The target was bacterial holo-[acyl-carrier-protein] synthase, the enzyme that attaches the phosphopantetheine arm to acyl carrier protein. Its site spanned several helices and their adjoining loops, with a mixture of nonpolar and charged side chains. The binder was a nanobody (VHH).

Target sequence: MIRGIGTDIIDVKRIRASILRSPAFQKRVFSDNEITYCDEAKGRMRFERYAGRFAAKEAFLKACGTGLSGPFRFNEITVTHTPLKQPEITLMGQTAVTFQQTLGGKMFLSLSHLPQYAIATVLIEK

Starting nanobody: EVQLVESGGGLVQAGGSLRLSCVASGITLGDHQMAWYRQPPGNERDWVATIIDDFATYADSVKGRFTVSRDNAKNTLYLQMNSLEPEDTATYYCWDVDKEIWGQGTLVTVSS

Computed backbone of the complex, before any changes:
């Protein structure tokens, strides 16, 4: 049963500006493994990767709706890859605890991007 | 030493508006991830909105009606609440995600 769905679109230029302006933004928003993955790319693709990860986090929050009671952190909503190299949402730390105690369920993620925009969709199924 | 102080709550009729403020001390608010939560009477604290840099994200129940913003010169986080409904009645809390610190809250009561 589908518990929620969320979609978000992010302007890549805005993400680039925030990362270049503030190292604190990067560290507070993205997990270490996300930073490593995004920084393996060069130039425009680097920021497209960051924008995709940011869109995924916002899409996750929208998919939760009002069902996520309690604190969460953006860098604990992390995009990882399955053994088949498909992107997925992995929750860490207190954010994982909060999710399991309130909503729970299986999360599905789809990402796409162009030079200017990244889009993510998250679906939560119980 | 870090403190968050909310204000601006009160009694308002349905359809009305309020602006909540959260004044921070001991941090530079613009450098932090900040959030608004609300606790309806007898319930848990529900997420309302988060702001990171200039990106804001909202819970579906308030999207289009509430706006989070901040004024870095005043070290203040705002929540503009429009088209208020009785279901918005709650104590509203400011939350510093990075420091894991809550404010004391401000009560908003929306009457029919």
């Amino acid at each position: 049963m589908i518990r929620g769905i969320g979609t978000d679109i992010i302007d890549v230029k805005r993400i680039r500006a925030s990362i270049l302006r503030s190292p604190a933004f990067q560290k507070r928003v993205f997990s270490d493994n996300e930073i490593t993955y995004c920084d393996e790319a060069k130039g425009r693709m680097r920021f497209e990767r960051y924008a995709g990860r940011f869109a995924a986090k916002e899409a996750f929050l929208k998919a939760c709706g009002t069902g996520l009671s309690g604190p969460f952190r953006f860098n604990e909503i992390t995009v990882t890859h399955t053994p088949l190299k498909q992107p997925e949402i992995t929750l860490m730390g207190q954010t994982a605890v909060t999710f399991q105690q309130t909503l729970g369920g299986k999360m599905f993620l789809s990402l796409s991007h162009l030079p200017q925009y990244a889009i993510a969709t998250v679906l939560i199924e119980k | 030493e870090v403190q968050l102080v909310e204000s601006g709550g009160g009694l308002v009729q349905a359809g009305g508006s309020l602006r909540l403020s959260c004044v921070a001390s001991g941090i530079t608010l613009g450098d932090h991830q900040m959030a608004w939560y609300r606790q309806p009477p007898g319930n848990e604290r529900d997420w309302v909105a988060t702001i990171i840099d200039d990106f804001a994200t909202y819970a579906d129940s308030v999207k289009g009606r509430f706006t989070v913003s901040r004024d870095n010169a005043k070290n203040t986080l705002y929540l503009q609440m429009n088209s208020l409904e009785p279901e918005d009645t709650a104590t509203y809390y400011c939350w510093d995600v990075d420091k894991e610190i809550w404010g004391q809250g401000t009560l908003v009561t929306v009457s029919s």

All structures and binding effects came from computed models of the complex, and none was measured. Residues were numbered sequentially along each chain, without an antibody numbering scheme. Each step made one substitution in the best design so far, called the reference, and was compared with it.

## Step 1: Asp53 to Glu

The Asp53 to Glu variant was predicted to bind about as well as the reference, and it was not kept. In CDR2, Asp53 had formed a hydrogen bond to target Ser18 and a salt bridge with target Arg21. Glutamate, one carbon longer, gave up both and hydrogen-bonded to target Ser22, while still resting on target Phe25. This polar stretch seemed to offer alternative partners of similar value.

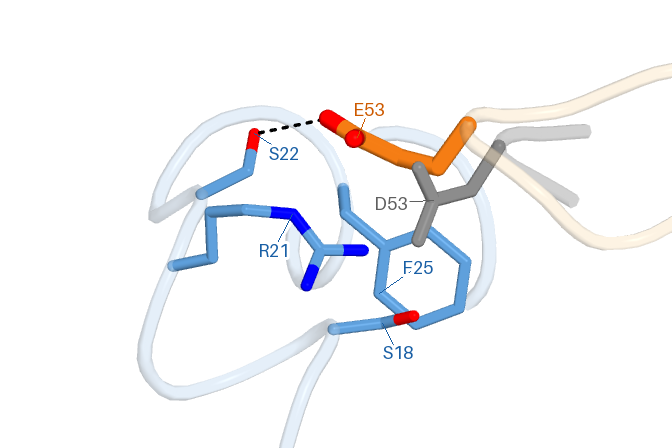
Binder Asp53 (gray) to Glu (orange), with target Ser18, Arg21, Ser22 and Phe25 in blue. Dashes in these pictures mark polar contacts in a single prediction; some don't hold up in repeat predictions, and the text doesn't count them.

## Step 2: Asp98 to Asn

For Asp98 to Asn, the computed binding outlook was likely negative, and the reference stood. This CDR3 aspartate had formed salt bridges with target Arg28 and Arg73, plus a backbone hydrogen bond to the latter. Asparagine kept only the packing against Arg28. Elsewhere, new contacts appeared, but binder Trp47 and Trp95 left target Leu61 and Pro71, respectively. Since asparagine is nearly the same shape but neutral, the missing charge was the likely cause.

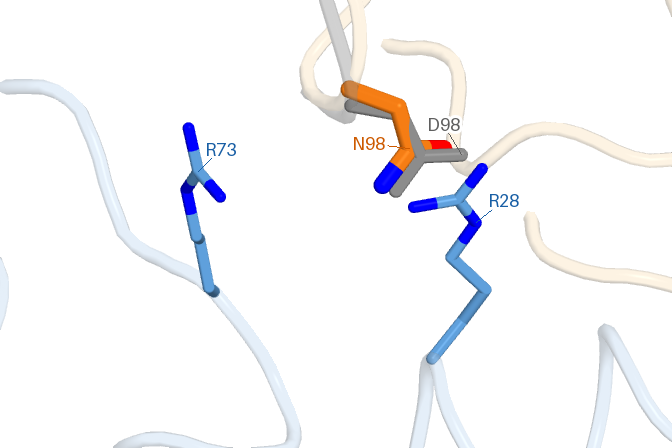
Binder Asp98 to Asn beside target Arg28 and Arg73.

## Step 3: Asp98 to Phe

With Asp98 to Phe, the modelled complex seemed more loosely bound, so aspartate stayed. No reliable pose emerged from which to read new contacts. A phenyl ring can stack against arginine, but it could not have reproduced the salt bridges to target Arg28 and Arg73.

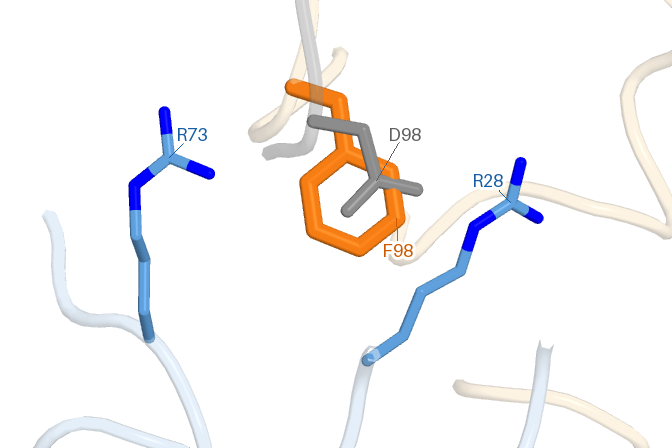
Binder Asp98 to Phe with target Arg28 and Arg73.

## Step 4: Ile52 to Met

The Ile52 to Met variant roughly matched the reference in predicted binding and was not carried forward. At this CDR2 position, both side chains lay against target Phe25, Val29 and Phe74, and binder Thr57 picked up a contact with that same Phe74. The nonpolar patch apparently accepted a flexible hydrophobic chain as readily as a branched one.

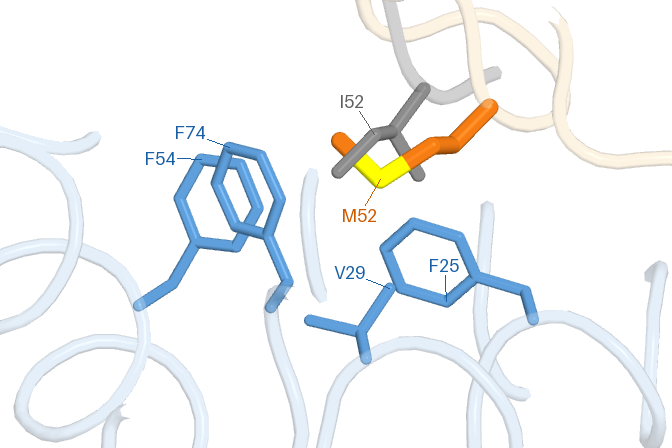
Binder Ile52 to Met among target Phe25, Val29, Phe54 and Phe74.

## Step 5: Gln33 to Trp

The predicted effect of Gln33 to Trp on binding was likely unfavorable, and the substitution was dropped. From CDR1, glutamine had hydrogen-bonded to the backbone of target Arg28. The variant could not be placed with confidence. A rigid indole may have been too bulky here, or unable to supply that bond.

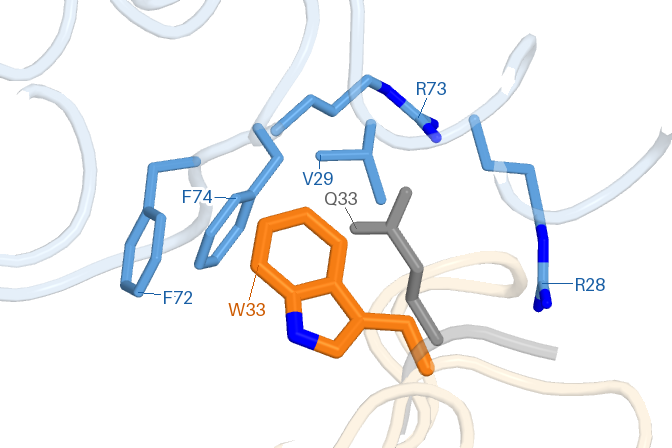
Binder Gln33 to Trp with target Arg28, Val29, Phe72, Arg73 and Phe74.

## Step 6: Asp98 to Thr

With Asp98 to Thr, the complex was predicted to be less tightly bound, leaving the reference unchanged. The new contacts were uncertain because the pose was. Threonine is small and polar but uncharged, which suggested that hydrogen-bonding ability alone could not replace aspartate's pairing with target Arg28 and Arg73.

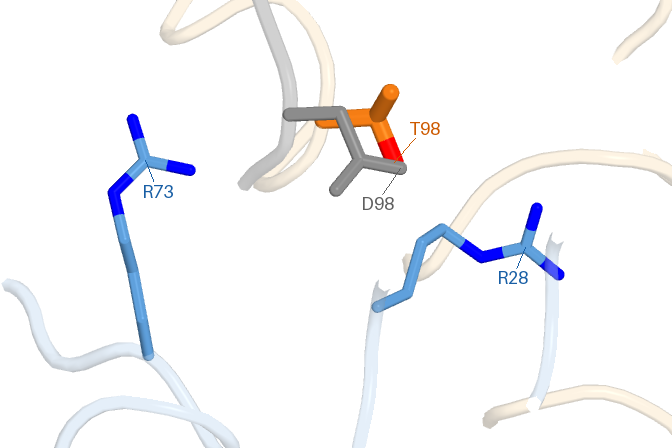
Binder Asp98 to Thr near target Arg28 and Arg73.

## Step 7: Phe55 to Glu

The Phe55 to Glu variant was a far weaker predicted binder than the reference and was discarded. The CDR2 ring had nestled among target Ile10, Arg14, Ile15, Phe25 and Phe54, whereas the variant had no dependable pose. Burying a carboxylate in this mostly nonpolar pocket would probably have cost more than the nearby arginine could repay.

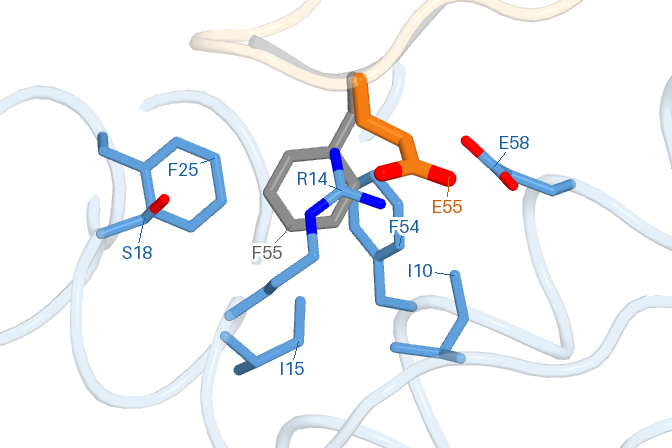
Binder Phe55 to Glu, laid onto the earlier design's pose, with target residues including Ile10, Arg14, Ile15, Phe25 and Phe54.

## Step 8: Ile52 to Ser

For Ile52 to Ser, the computed binding outlook was strongly negative, and isoleucine remained. It had covered target Phe25, Val29 and Phe74, but no trustworthy arrangement was found with serine. Given that methionine had been tolerated, the position seemed to need nonpolar bulk, which a short hydroxyl-bearing side chain lacks.

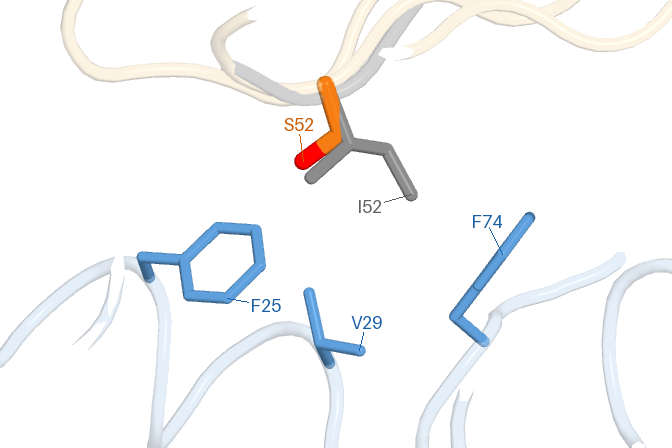
Binder Ile52 to Ser, superimposed on the earlier design's pose, with target Phe25, Val29 and Phe74.

## Step 9: Asp98 to Trp

With Asp98 to Trp, the modelled complex seemed much more loosely bound, and the variant was set aside. Its placement on the target was unresolved. Tryptophan removed the charge that had paired with target Arg28 and Arg73, and its large surface apparently offered no compensation.

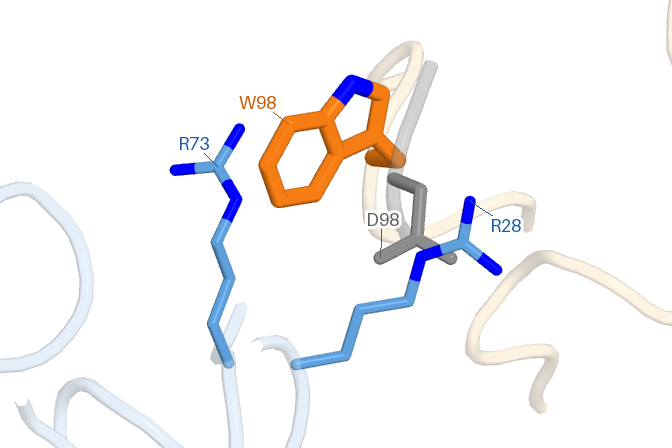
Binder Asp98 to Trp alongside target Arg28 and Arg73.

## Step 10: Asp98 to Gly

The Asp98 to Gly variant was expected to bind far more weakly than the reference and was not retained. It too lacked a reliable pose. Glycine left no side chain for target Arg28 and Arg73 and may also have loosened CDR3. Replacements of very different sizes had all fared worse, pointing to lost negative charge as their shared problem.

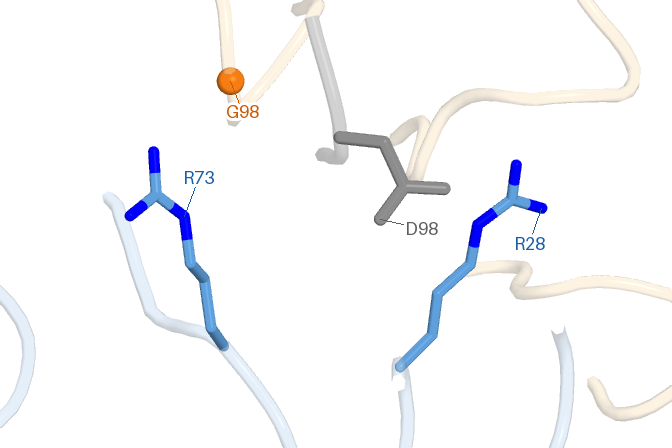
Binder Asp98 to Gly with target Arg28 and Arg73.

## Step 11: Thr57 to Val

The predicted effect of Thr57 to Val on binding was likely neutral, so the reference stood. This CDR2 threonine had both touched and hydrogen-bonded to target Glu58. Valine, with a methyl in place of the hydroxyl, lost the bond but packed against target Glu58 and Phe74. The added nonpolar contact may have balanced the loss.

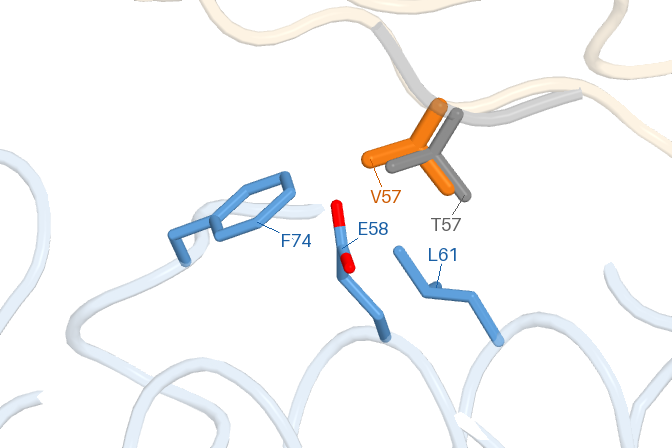
Binder Thr57 to Val beside target Glu58, Leu61 and Phe74.

## Step 12: Phe55 to Leu

With Phe55 to Leu, the modelled complex seemed more tightly bound, and this variant became the reference. Leucine stayed against target Phe25 and Phe54 but no longer reached target Ile10, Arg14 or Ile15. New packing appeared between binder Glu44, Ile52 and Asp54 and target Ser69, Arg28 and Arg21, respectively. Binder Asp53 lost its hydrogen bond to target Ser18, and binder Asp54 its backbone bond to target Arg14. A smaller hydrophobic residue may have let the surrounding interface settle differently, though this mixed exchange did not clearly explain the gain.

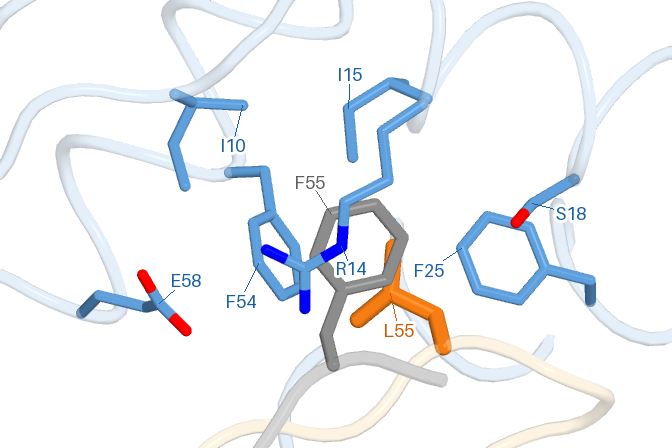
Binder Phe55 to Leu among target residues including Ile10, Arg14, Ile15, Phe25 and Phe54.

## Step 13: Ala56 to Thr

For Ala56 to Thr, the computed binding outlook was likely positive, and the new reference carried both Leu55 and Thr56. The CDR2 alanine had only grazed target Arg14, and threonine made no consistent contact with the target. Binder Ile52 also lost its packing against target Phe74. The contacts therefore did not explain the improvement. Threonine's branched side chain might have favored a useful loop conformation.

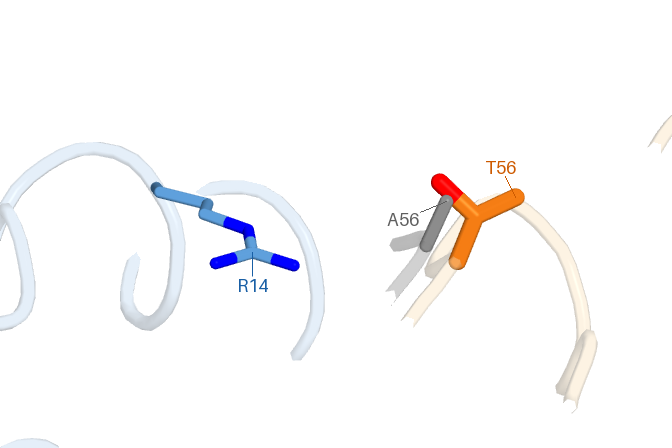
Binder Ala56 to Thr near target Arg14.

## Step 14: Glu100 to Arg

The Glu100 to Arg variant was a weaker predicted binder than the reference and was dropped. In CDR3, glutamate had formed a salt bridge with target Arg73, while arginine merely brushed target Arg73 and Gln94. Binder Asp98 regained a salt bridge to that arginine, which the reference by then lacked. This apparently did not make up for replacing an attractive pair with like charges.

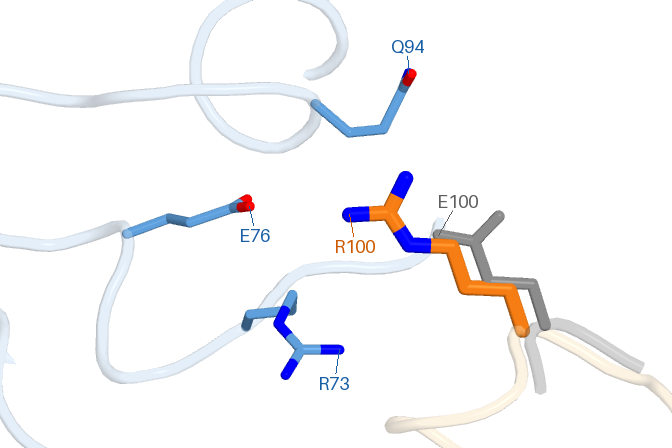
Binder Glu100 to Arg with target Arg73, Glu76 and Gln94.

## Step 15: Leu55 to Phe

With Leu55 to Phe, the complex was predicted to be more tightly bound, and the variant became the reference, retaining Thr56. The restored ring reached target Arg14 and Ile15 as well as Phe25 and Phe54. Fuller occupation of the pocket may have outweighed two losses: binder Ile52 left target Val29, and binder Asp53 lost a salt bridge to target Arg28. Leucine had been favored beside Ala56 and phenylalanine beside Thr56, so the preference appeared to depend on the neighboring residue.

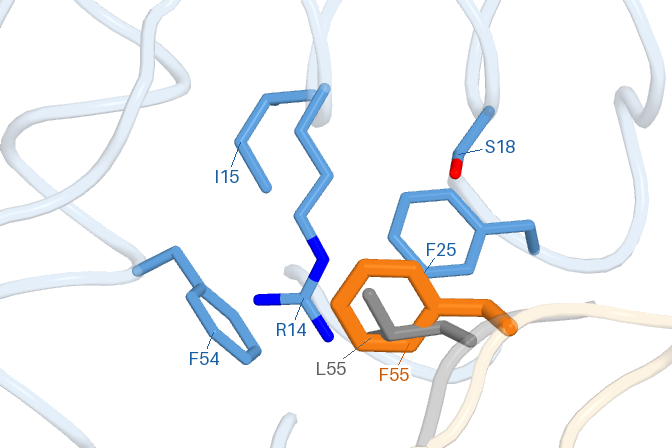
Binder Leu55 to Phe among target Arg14, Ile15, Ser18, Phe25 and Phe54.

## Step 16: Gln33 to Thr

The predicted effect of Gln33 to Thr on binding was strongly unfavorable, and glutamine stayed. It had lain against target Arg28, which the shorter threonine scarcely reached. The pose shifted, and binder framework residues Tyr37 and Arg45 rearranged their contacts along the target loop from Ser69 to Phe72. Together with the tryptophan result, this suggested that glutamine's reach and slender shape helped seat the nanobody.

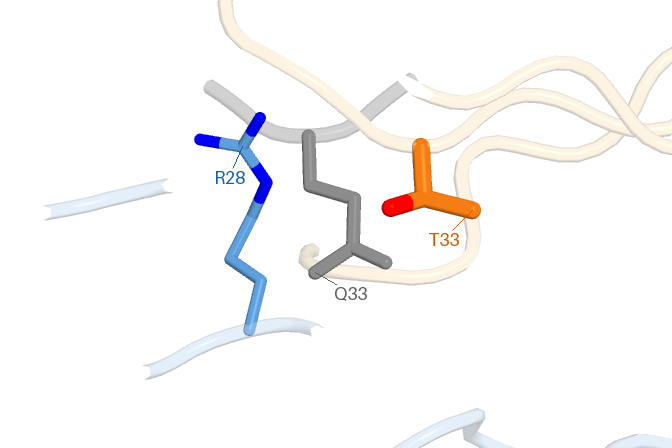
Binder Gln33 to Thr beside target Arg28.

## Step 17: Ile52 to Thr

With Ile52 to Thr, the modelled complex seemed far more loosely bound, and the reference was kept. Isoleucine had contacted target Phe25 and Arg28, whereas threonine held only Phe25. A hydrogen bond gained between binder Asp46 and target Ser69 did not offset the change. As with serine, a smaller and more polar side chain probably covered this surface poorly.

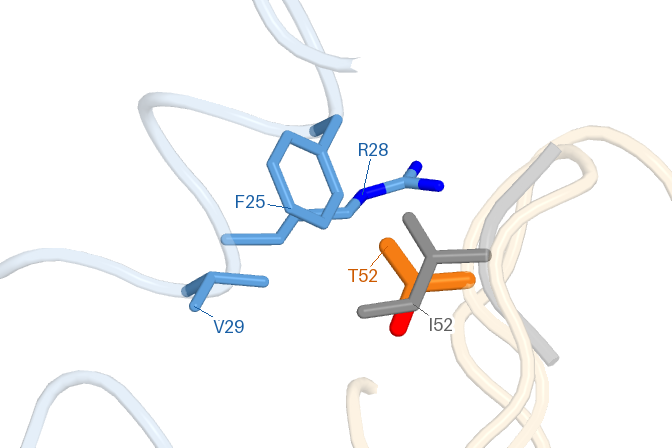
Binder Ile52 to Thr with target Phe25, Arg28 and Val29.

## Step 18: Phe55 to Arg

The Phe55 to Arg variant was predicted to bind far more weakly than the reference and was discarded. Phenylalanine had packed against target Arg14, Ile15, Phe25 and Phe54, but the variant gave no convincing pose. Repulsion from target Arg14 was possible, although glutamate's similar result suggested that the pocket disfavored charge of either sign.

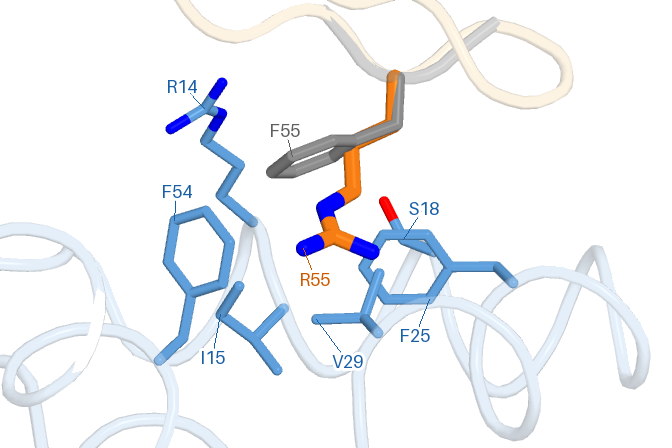
Binder Phe55 to Arg, laid onto the earlier design's pose, with target Arg14, Ile15, Ser18, Phe25, Val29 and Phe54.

## The final design

The best design overall was the reference from step 15: EVQLVESGGGLVQAGGSLRLSCVASGITLGDHQMAWYRQPPGNERDWVATIIDDFTTYADSVKGRFTVSRDNAKNTLYLQMNSLEPEDTATYYCWDVDKEIWGQGTLVTVSS

Its interface was modelled with confidence, and its predicted binding was far better than at the start. Because position 55 had returned to phenylalanine, Ala56 to Thr was the only net substitution. In this complex, binder Thr56 made a backbone hydrogen bond to target Arg14, consistent with an effect on how CDR2 was seated, though not proof of one.

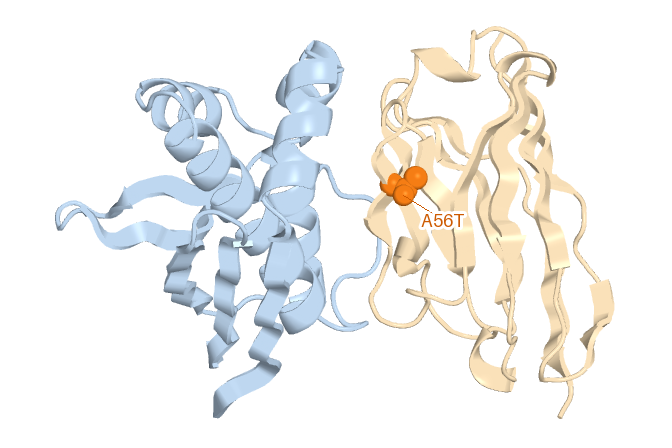
The whole final complex, with the target pale blue, the binder pale orange and the changed side chain, binder Thr56, as orange spheres.

## What the target wanted from a binder

The predictions favored hydrophobic CDR2 side chains around target Phe25. Binder position 55 suited phenylalanine or leucine, with phenylalanine ahead once the favorable Thr56 was present. Position 52 needed the nonpolar bulk of isoleucine or methionine. In CDR3, the models favored acidic Asp98 and Glu100 opposite target Arg28 and Arg73, and in CDR1 they preferred Gln33 beside target Arg28. Binder positions 53 and 57 tolerated conservative substitutions without gain. Binder Tyr37, Trp47, Trp95 and Trp102 covered the target's Gly70 to Phe74 segment, but their importance went untested.

The predictions argued against charge at binder position 55, small polar residues at 52, neutral replacements at 98, a positive charge at 100, and either a bulky ring or a short branched side chain at 33.